Editing a nanobody against a nuclear transport factor 2 family protein

The target was a nuclear transport factor 2 family protein from a Geodermatophilaceae bacterium: MSTPLDLIVAWHDAVRDRDLEAVAGLVHSDVEVGGPKGSGHGVDLIREWVQTSGIGLEIESFLQRGLTFVVGQEATWPDPDAAGGRTQPVAVASVFVVQGARISKILRFDEAEAALEAAGFRSTPN

The starting binder was this nanobody, numbered sequentially along its chain: QVQLQESGGGLVQAGGSLRLSCAASGSIFSLNLMGWYRQAPGKQRELVAVIFSGVTAYADSVKGRFTISRDNAKNTVYLQMDSLRPEDTAVYYCNAQTSKKTITEYWGQGTQVTVSS

In silico complex, binder last:
């Protein structure tokens, strides 16, 4: 039986592997997706973003409050000029909501503090 | 494998202070998260304080009274608890996470904090 954390881990694995069917299969059809340029709904948005951005995400840590997870991540992108073909890792964070054995919300943030606040935690920047 | 050992719990009067310590030991010391949870009788375990991606975060009920800090050289996290109230009575658990191959969560055995009425 998969836990909510198992779904979030599997989603990150699917992104790393460029497995667009798994990326789509782990989310609700009307998943809310948010990023720096705004938010929208639908599995096609998350599939397109994963495909076109080439993003790699590695989970570093997580916090859970009910059905909501704040996930600390390291992000990389393709960069043909970089050693190894990818950018240096950048620390980012996301809010995930799991509902009914599928991910219903993925909100991306450039900073962990913003993700924590969006999820209802009180935070203090270091 | 990582082991977590809490210390510093005990019995204290309302308004008093305690300092909890949690020492991490074992094979890998690159801990991405260290923090404290608590569980009162009949309640679910809840987050108290955490150091997450370089940011400290606190439960609303303890902000301003509790302070989390970390000594990386000793792989130890502390929870300074001031102005204690009877509702702070709980078992306090140390929590840590690593992400070497996959994210792995570790818990201490817990330390009892009892604040007298």
């Amino acid at each position: 039986m998969s836990t909510p954390l198992d779904l979030i881990v599997a989603w990150h694995d699917a992104v790393r592997d460029r497995d667009l069917e798994a990326v789509a299969g782990l989310v609700h059809s009307d998943v809310e997706v948010g990023g720096p340029k705004g938010s929208g709904h639908g599995v096609d948005l998350i599939r397109e973003w994963v495909q076109t951005s080439g993003i790699g995400l590695e989970i570093e840590s997580f916090l859970q409050r009910g059905l909501t997870f704040v996930v600390g991540q390291e992000a990389t992108w393709p960069d043909p000029d970089a050693a190894g073909g990818r950018t240096q890792p950048v620390a980012v964070a996301s809010v995930f909501v799991v509902q009914g054995a599928r991910i219903s919300k993925i909100l991306r943030f450039d900073e962990a503090e913003a993700a924590l606040e969006a999820a209802g935690f009180r935070s203090t920047p270091n | 494998q990582v082991q977590l050992q809490e210390s510093g719990g005990g019995l204290v009067q309302a308004g008093g202070s305690l300092r909890l310590s949690c020492a991490a030991s074992g094979s890998i010391f690159s801990l991405n998260l260290m923090g404290w949870y608590r569980q009162a009788p009949g309640k679910q375990r809840e987050l108290v304080a955490v150091i997450f991606s370089g940011v400290t975060a606190y439960a609303d009920s303890v902000k301003g009274r509790f302070t989390i800090s970390r000594d990386n050289a000793k792989n130890t996290v502390y929870l300074q608890m001031d102005s204690l109230r009877p509702e702070d009575t709980a078992v306090y658990y140390c929590n840590a996470q690593t992400s070497k191959k996959t994210i792995t969560e570790y818990w201490g055995q817990g330390t009892q904090v009892t604040v007298s009425s």

All structures and binding outcomes here were computed, and none was measured.

1. The F29S/T56L mutant, set against the starting design, was a stronger predicted binder. In CDR2, Leu56 kept the backbone hydrogen bond that Thr56 had made with target Thr124, and its longer side chain also rested against target Asn126. Position 29 in CDR1 had no lasting contact as either Phe or Ser, and binder Leu33 lost touch with target Leu63. The added packing may have helped, but neither edit was tested alone. Both were kept in the template, the design on which the next edits were made.

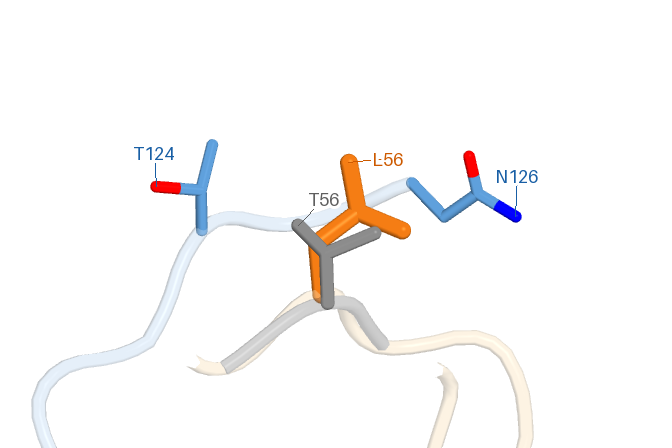
T56L beside target Thr124 and Asn126, with the old side chain in gray, the new one in orange and target residues in blue. Each close-up shows one of several predicted models, with close polar atoms joined by dashes; only those that persist from model to model count as bonds in the text.

2. Predicted affinity for F52S was severely compromised. Phe52 in CDR2 had nestled among the target's strand residues Ser61, Phe62, Leu63, Val70, Val71 and Gly72 and its helix residues Ala112 and Leu116. With serine there, the binder could not be placed reliably. A small polar side chain probably left this largely nonpolar pocket unfilled. The template kept Phe52.

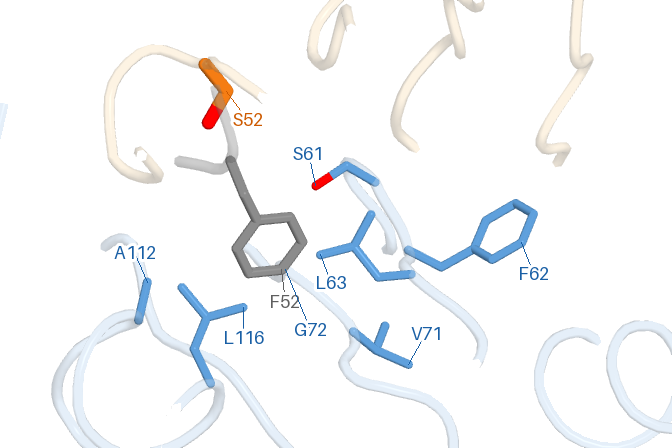
F52S laid onto the template's pose, with target Ser61, Phe62, Leu63, Val71, Gly72, Ala112 and Leu116.

3. The F52E/V55R mutant showed greatly reduced binding in the prediction, and no dependable pose emerged. Both CDR2 edits exchanged a hydrophobic side chain for a charged one: Phe52 had filled the pocket, while Val55 had lain against target Glu113 and Leu116. Burying a carboxylate in place of the ring would likely be costly, although the arginine's share could not be separated. Neither edit was kept.

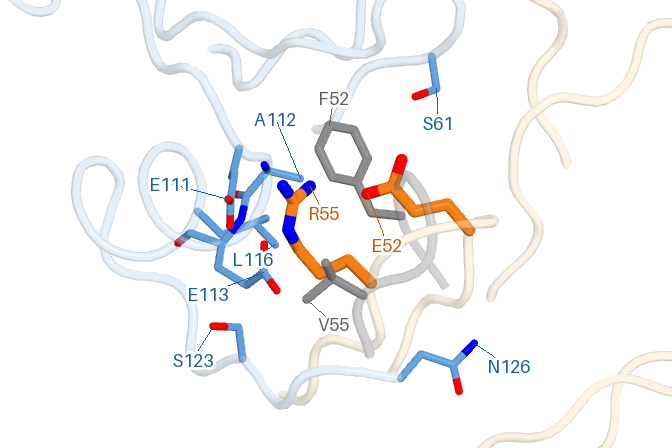
F52E and V55R laid onto the template's pose, near target Ser61, Ala112, Glu113 and Leu116.

4. Compared with the template, Y58F/T98R was modelled as a stronger binder. Phe58 in CDR2 retained the backbone hydrogen bond to target Arg122, which needed no tyrosine hydroxyl, and position 98 in CDR3 made no persistent contact before or after. Elsewhere, binder Met34 met target Ser61, binder Leu47 met target Leu63, and binder Ser99 bonded to the backbone of target Ile59, while binder Asn32 let go of target Glu60. The edited residues' own contacts did not explain the gain. Both edits entered the template.

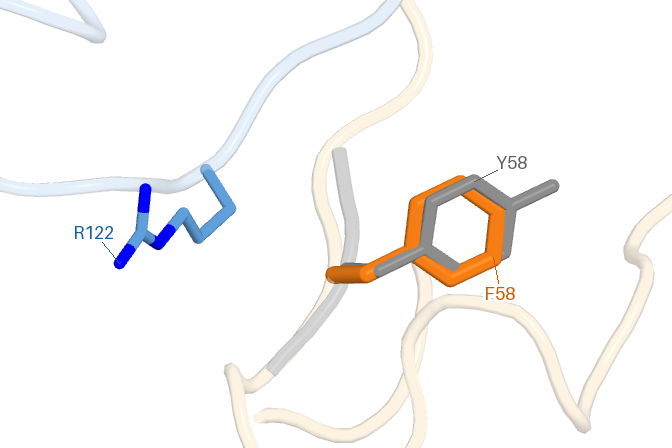
Y58F shown with target Arg122.

5. Predicted affinity for T102R was essentially unaltered. Thr102 in CDR3 had only grazed target Val9, and arginine merely brushed target Val9 and Asp13, forming no salt bridge. Binder Ser99 switched its hydrogen bond from target Ile59 to Glu60, and binder Ile103 lost contact with target Leu5. Position 102 seemed too peripheral for the charge to matter, and the template stayed as it was.

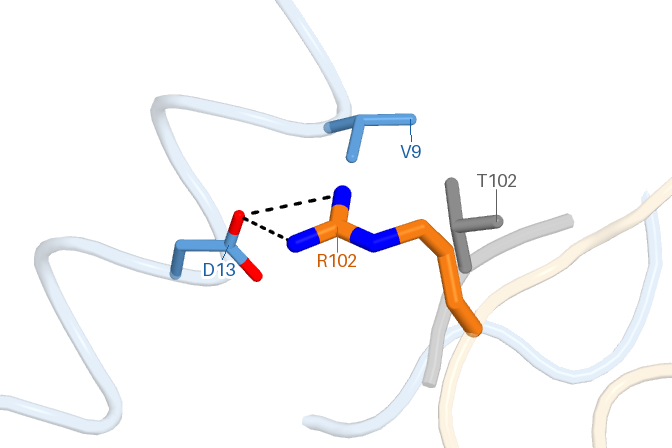
T102R shown with target Val9 and Asp13.

6. The L56F/Q97M mutant showed sharply reduced computed binding. Phe56 still touched target Asn126 but lost the backbone hydrogen bond to target Thr124. In CDR3, Met97 lay against target Ser61 and Phe62 but could not replace the hydrogen bond from the glutamine amide to the Phe62 backbone. Binder Gly54 also lost its bond to target Asn126, and binder Lys63 gave up target Thr124 and sat near the like charge of target Arg122. Lost hydrogen bonds were a plausible cause, with either edit possibly responsible. Both were dropped.

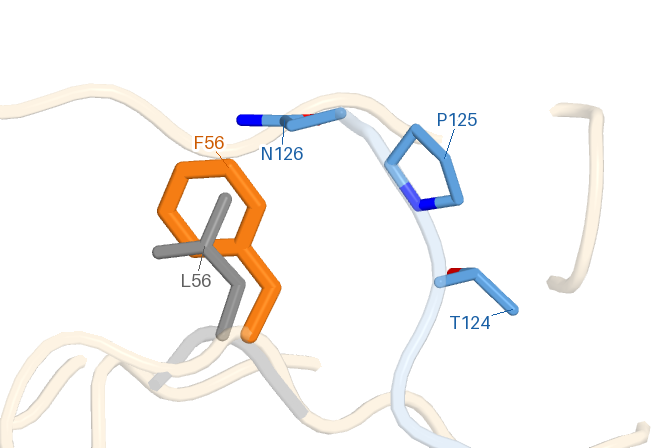
L56F shown with target Thr124, Pro125 and Asn126.

7. Set against the template, M34D/S53N was a far weaker predicted binder. Met34 in CDR1 had leaned on target Ser61, whereas aspartate found no stable partner. Asn53 in CDR2 made more contact than serine had, hydrogen bonding to target Ser61 and touching Ala112. Binder Lys63 and Ile103 lost their contacts with target Thr124 and Leu5, respectively. A charge replacing methionine may have disturbed local packing, or asparagine may have crowded the pocket's rim. Neither edit was carried forward.

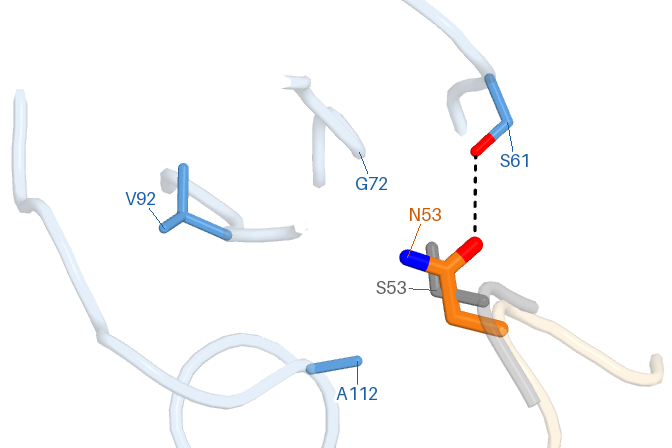
S53N shown with target Ser61, Gly72, Val92 and Ala112.

8. Modelled affinity for K101A/I103Y, both in CDR3, was heavily compromised. Ile103 had fitted against target Leu5, Ile59, Ser61 and Phe62, and tyrosine retained only Ile59 and Phe62. Ala101 gave up the lysine's faint contact with target Asp13, and binder Ser99 lost its bond to the target Ile59 backbone. The broad ring perhaps fitted less well than a branched aliphatic chain, though removing the positive charge could also have contributed. The template was unchanged.

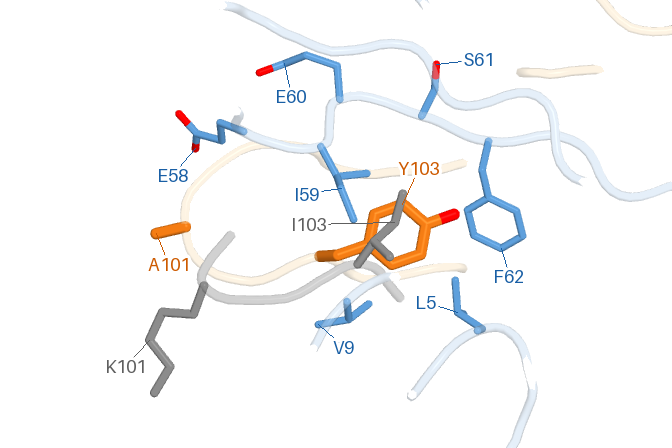
I103Y and K101A shown with target Leu5, Val9, Ile59, Ser61 and Phe62.

9. The A57V mutant showed improved predicted binding. Ala57 in CDR2 had reached only target Leu116, while valine also reached Leu63 and Phe121. Its extra methyl groups apparently filled a hydrophobic space where a target strand, helix and loop came together. Binder Asn32 regained its hydrogen bonds to target Glu60, although binder Met34, Leu47 and Ile103 lost contact with target Ser61, Leu63 and Leu5, respectively. Val57 became part of the template.

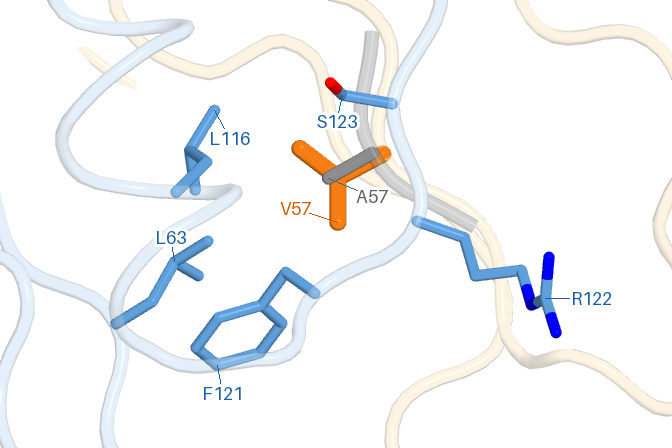
A57V shown with target Leu63, Leu116, Phe121, Arg122 and Ser123.

10. Relative to the new template, F52Y was predicted to be a weaker binder. Tyrosine gained a hydrogen bond to target Ser61 and stayed against Gly72 and Ala112, but lost the phenylalanine's contacts with target Phe62, Leu63, Val70, Val71 and Leu116. Binder Val55 also came away from target Leu116. Accommodating the hydroxyl probably displaced the ring, costing more in packing than the new bond returned. Phe52 stayed.

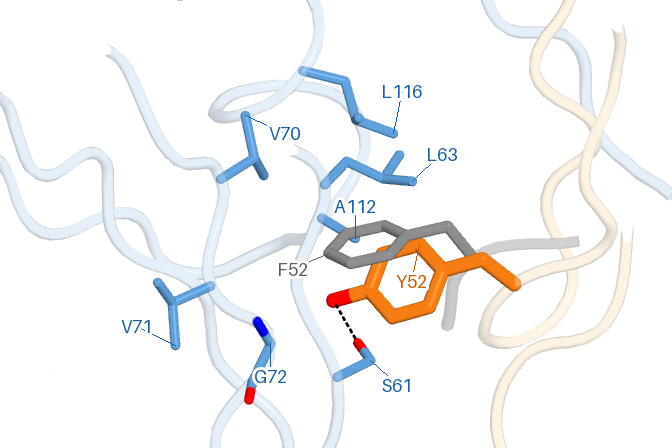
F52Y shown with target Ser61, Leu63, Val70, Val71, Gly72, Ala112 and Leu116.

11. Computed affinity for E105Y was compromised. Glu105 in CDR3 had rested on target Phe62, and tyrosine lay against target Leu5 instead. Binder Ser99 and Ile103 picked up contacts, but in CDR1, Asn32 lost a hydrogen bond and packing with target Glu60, and Leu33 left target Ser61. The gains along CDR3 seemingly did not cover those losses, and the edit was discarded.

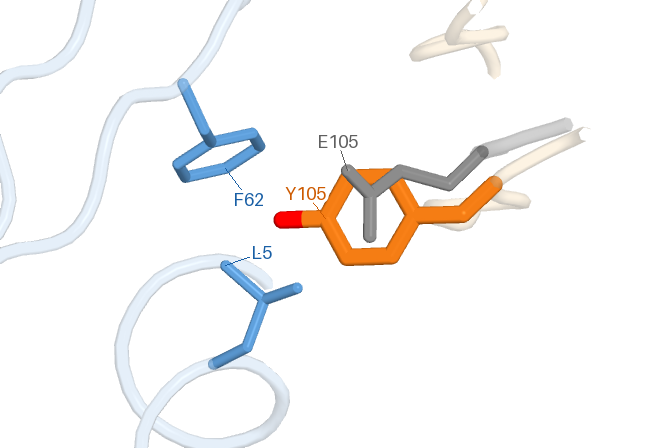
E105Y shown with target Leu5 and Phe62.

12. The F52A mutant showed much lower predicted binding, and the nanobody shifted on the target. Ala52 made none of the ring's pocket contacts, forming only a backbone hydrogen bond to target Asn126. New contacts appeared, including a bond from binder Tyr37 to the target Gln64 backbone, while CDR1 loosened from target Glu60 and Ser61. Alongside the serine result, this suggested that the pocket needed bulk as well as nonpolar character. The template again kept Phe52.

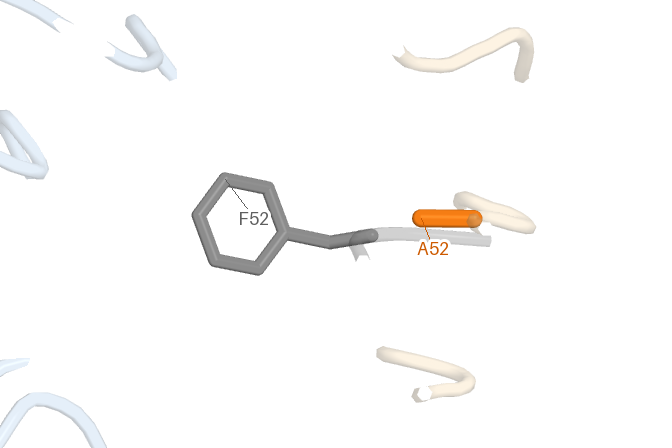
F52A with the old binder laid onto the new pose and no target residue near enough to draw.

13. Against the template, T102S was a roughly equivalent binder in the prediction. Removing the threonine methyl group ended a glancing contact with target Val9 and changed no other contacts. As with arginine at this CDR3 position, little seemed to depend on the side chain. Thr102 was retained.

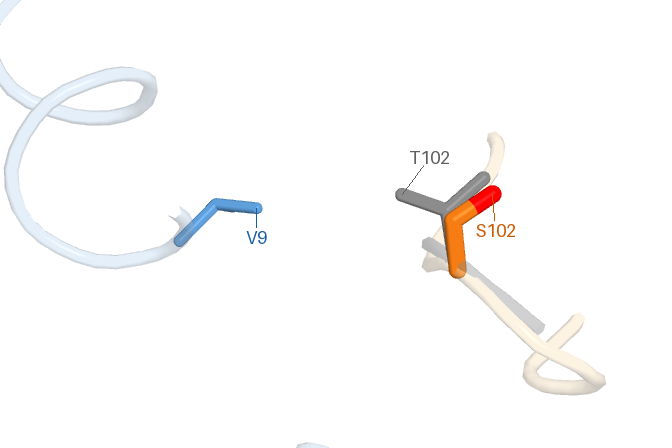
T102S shown with target Val9.

14. Expected affinity for T104V was about the same as the template's. Neither threonine nor the similarly shaped valine engaged the target steadily from this CDR3 position, which probably made the hydroxyl dispensable. Binder Ser99 traded its hydrogen bond from target Ile59 to Glu60, and binder Asp60 lost packing against target Arg122, with no evident net effect. The edit was not adopted.

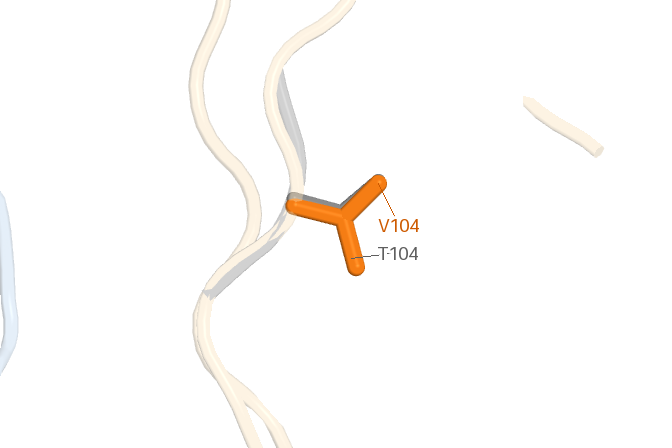
T104V, with no target residue near enough to draw.

15. The V57E mutant showed greatly reduced modelled binding. Glutamate formed a salt bridge with target Arg122 and still touched Phe121, but abandoned target Leu63 and Leu116. Neighbouring binder Leu56 lost both its backbone bond to target Thr124 and its contact with Asn126, and binder Leu47 left target Phe121. Even with a new bond from binder Asp60 to target Ser123, the ion pair apparently could not repay the lost hydrophobic fit and backbone pairing. Val57 stayed.

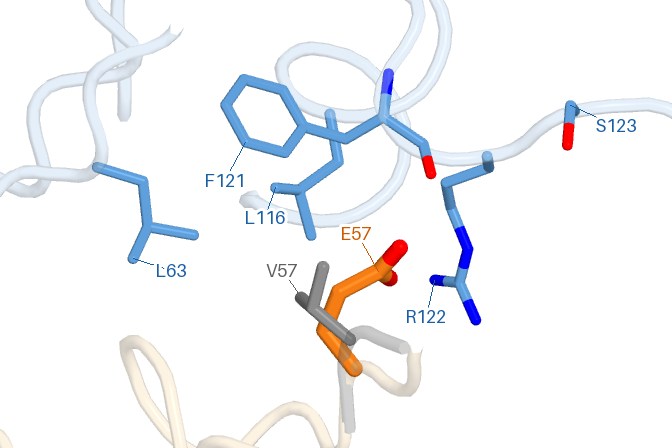
V57E shown with target Leu63, Leu116, Phe121, Arg122 and Ser123.

The best design overall was mutant 9, carrying F29S, T56L, A57V, Y58F and T98R. It was predicted to bind far better than the starting nanobody, with a confidently modelled interface.

Its sequence was: QVQLQESGGGLVQAGGSLRLSCAASGSISSLNLMGWYRQAPGKQRELVAVIFSGVLVFADSVKGRFTISRDNAKNTVYLQMDSLRPEDTAVYYCNAQRSKKTITEYWGQGTQVTVSS

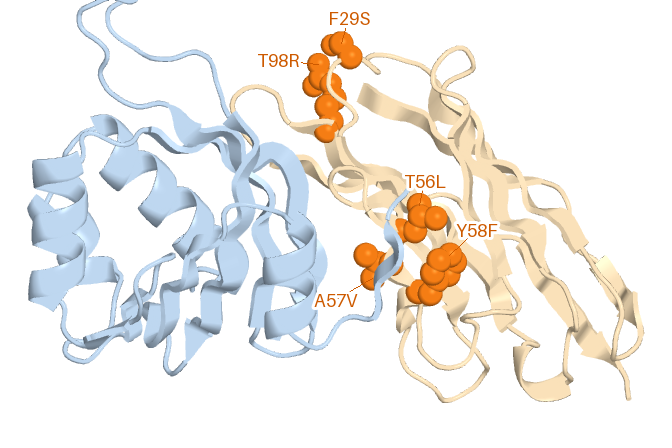
The whole final complex, with the target in pale blue, the binder in pale orange and side chains that differ from the start as orange spheres.

The predictions favored a closely fitted hydrophobic centre in CDR2. Binder position 52 did best as phenylalanine, lodged between the target's strands and the helix bearing Ala112 and Leu116. Position 57 did best as valine, against target Leu63, Leu116 and Phe121, and this was the only gain traceable to a single edit. Beside that centre, the backbones of binder Gly54, Leu56 and Phe58 paired with target Asn126, Thr124 and Arg122, and framework Asp60 formed a salt bridge with that arginine.

Along the target strand from Ile59 to Phe62, the favored binder offered hydrogen bonds from polar Asn32, Gln97 and Ser99, with packing from Ile103 and Glu105. Binder positions 102 and 104 tolerated the edits tried but gained nothing. The predictions disfavored a small or hydroxyl-bearing residue at 52, a negative charge at 57 and tyrosine at 105, as well as F52E/V55R, L56F/Q97M, M34D/S53N and K101A/I103Y, which were judged only as pairs. Above all, they favored preserving nonpolar fit and backbone pairing over adding a hydrogen bond or salt bridge at their expense.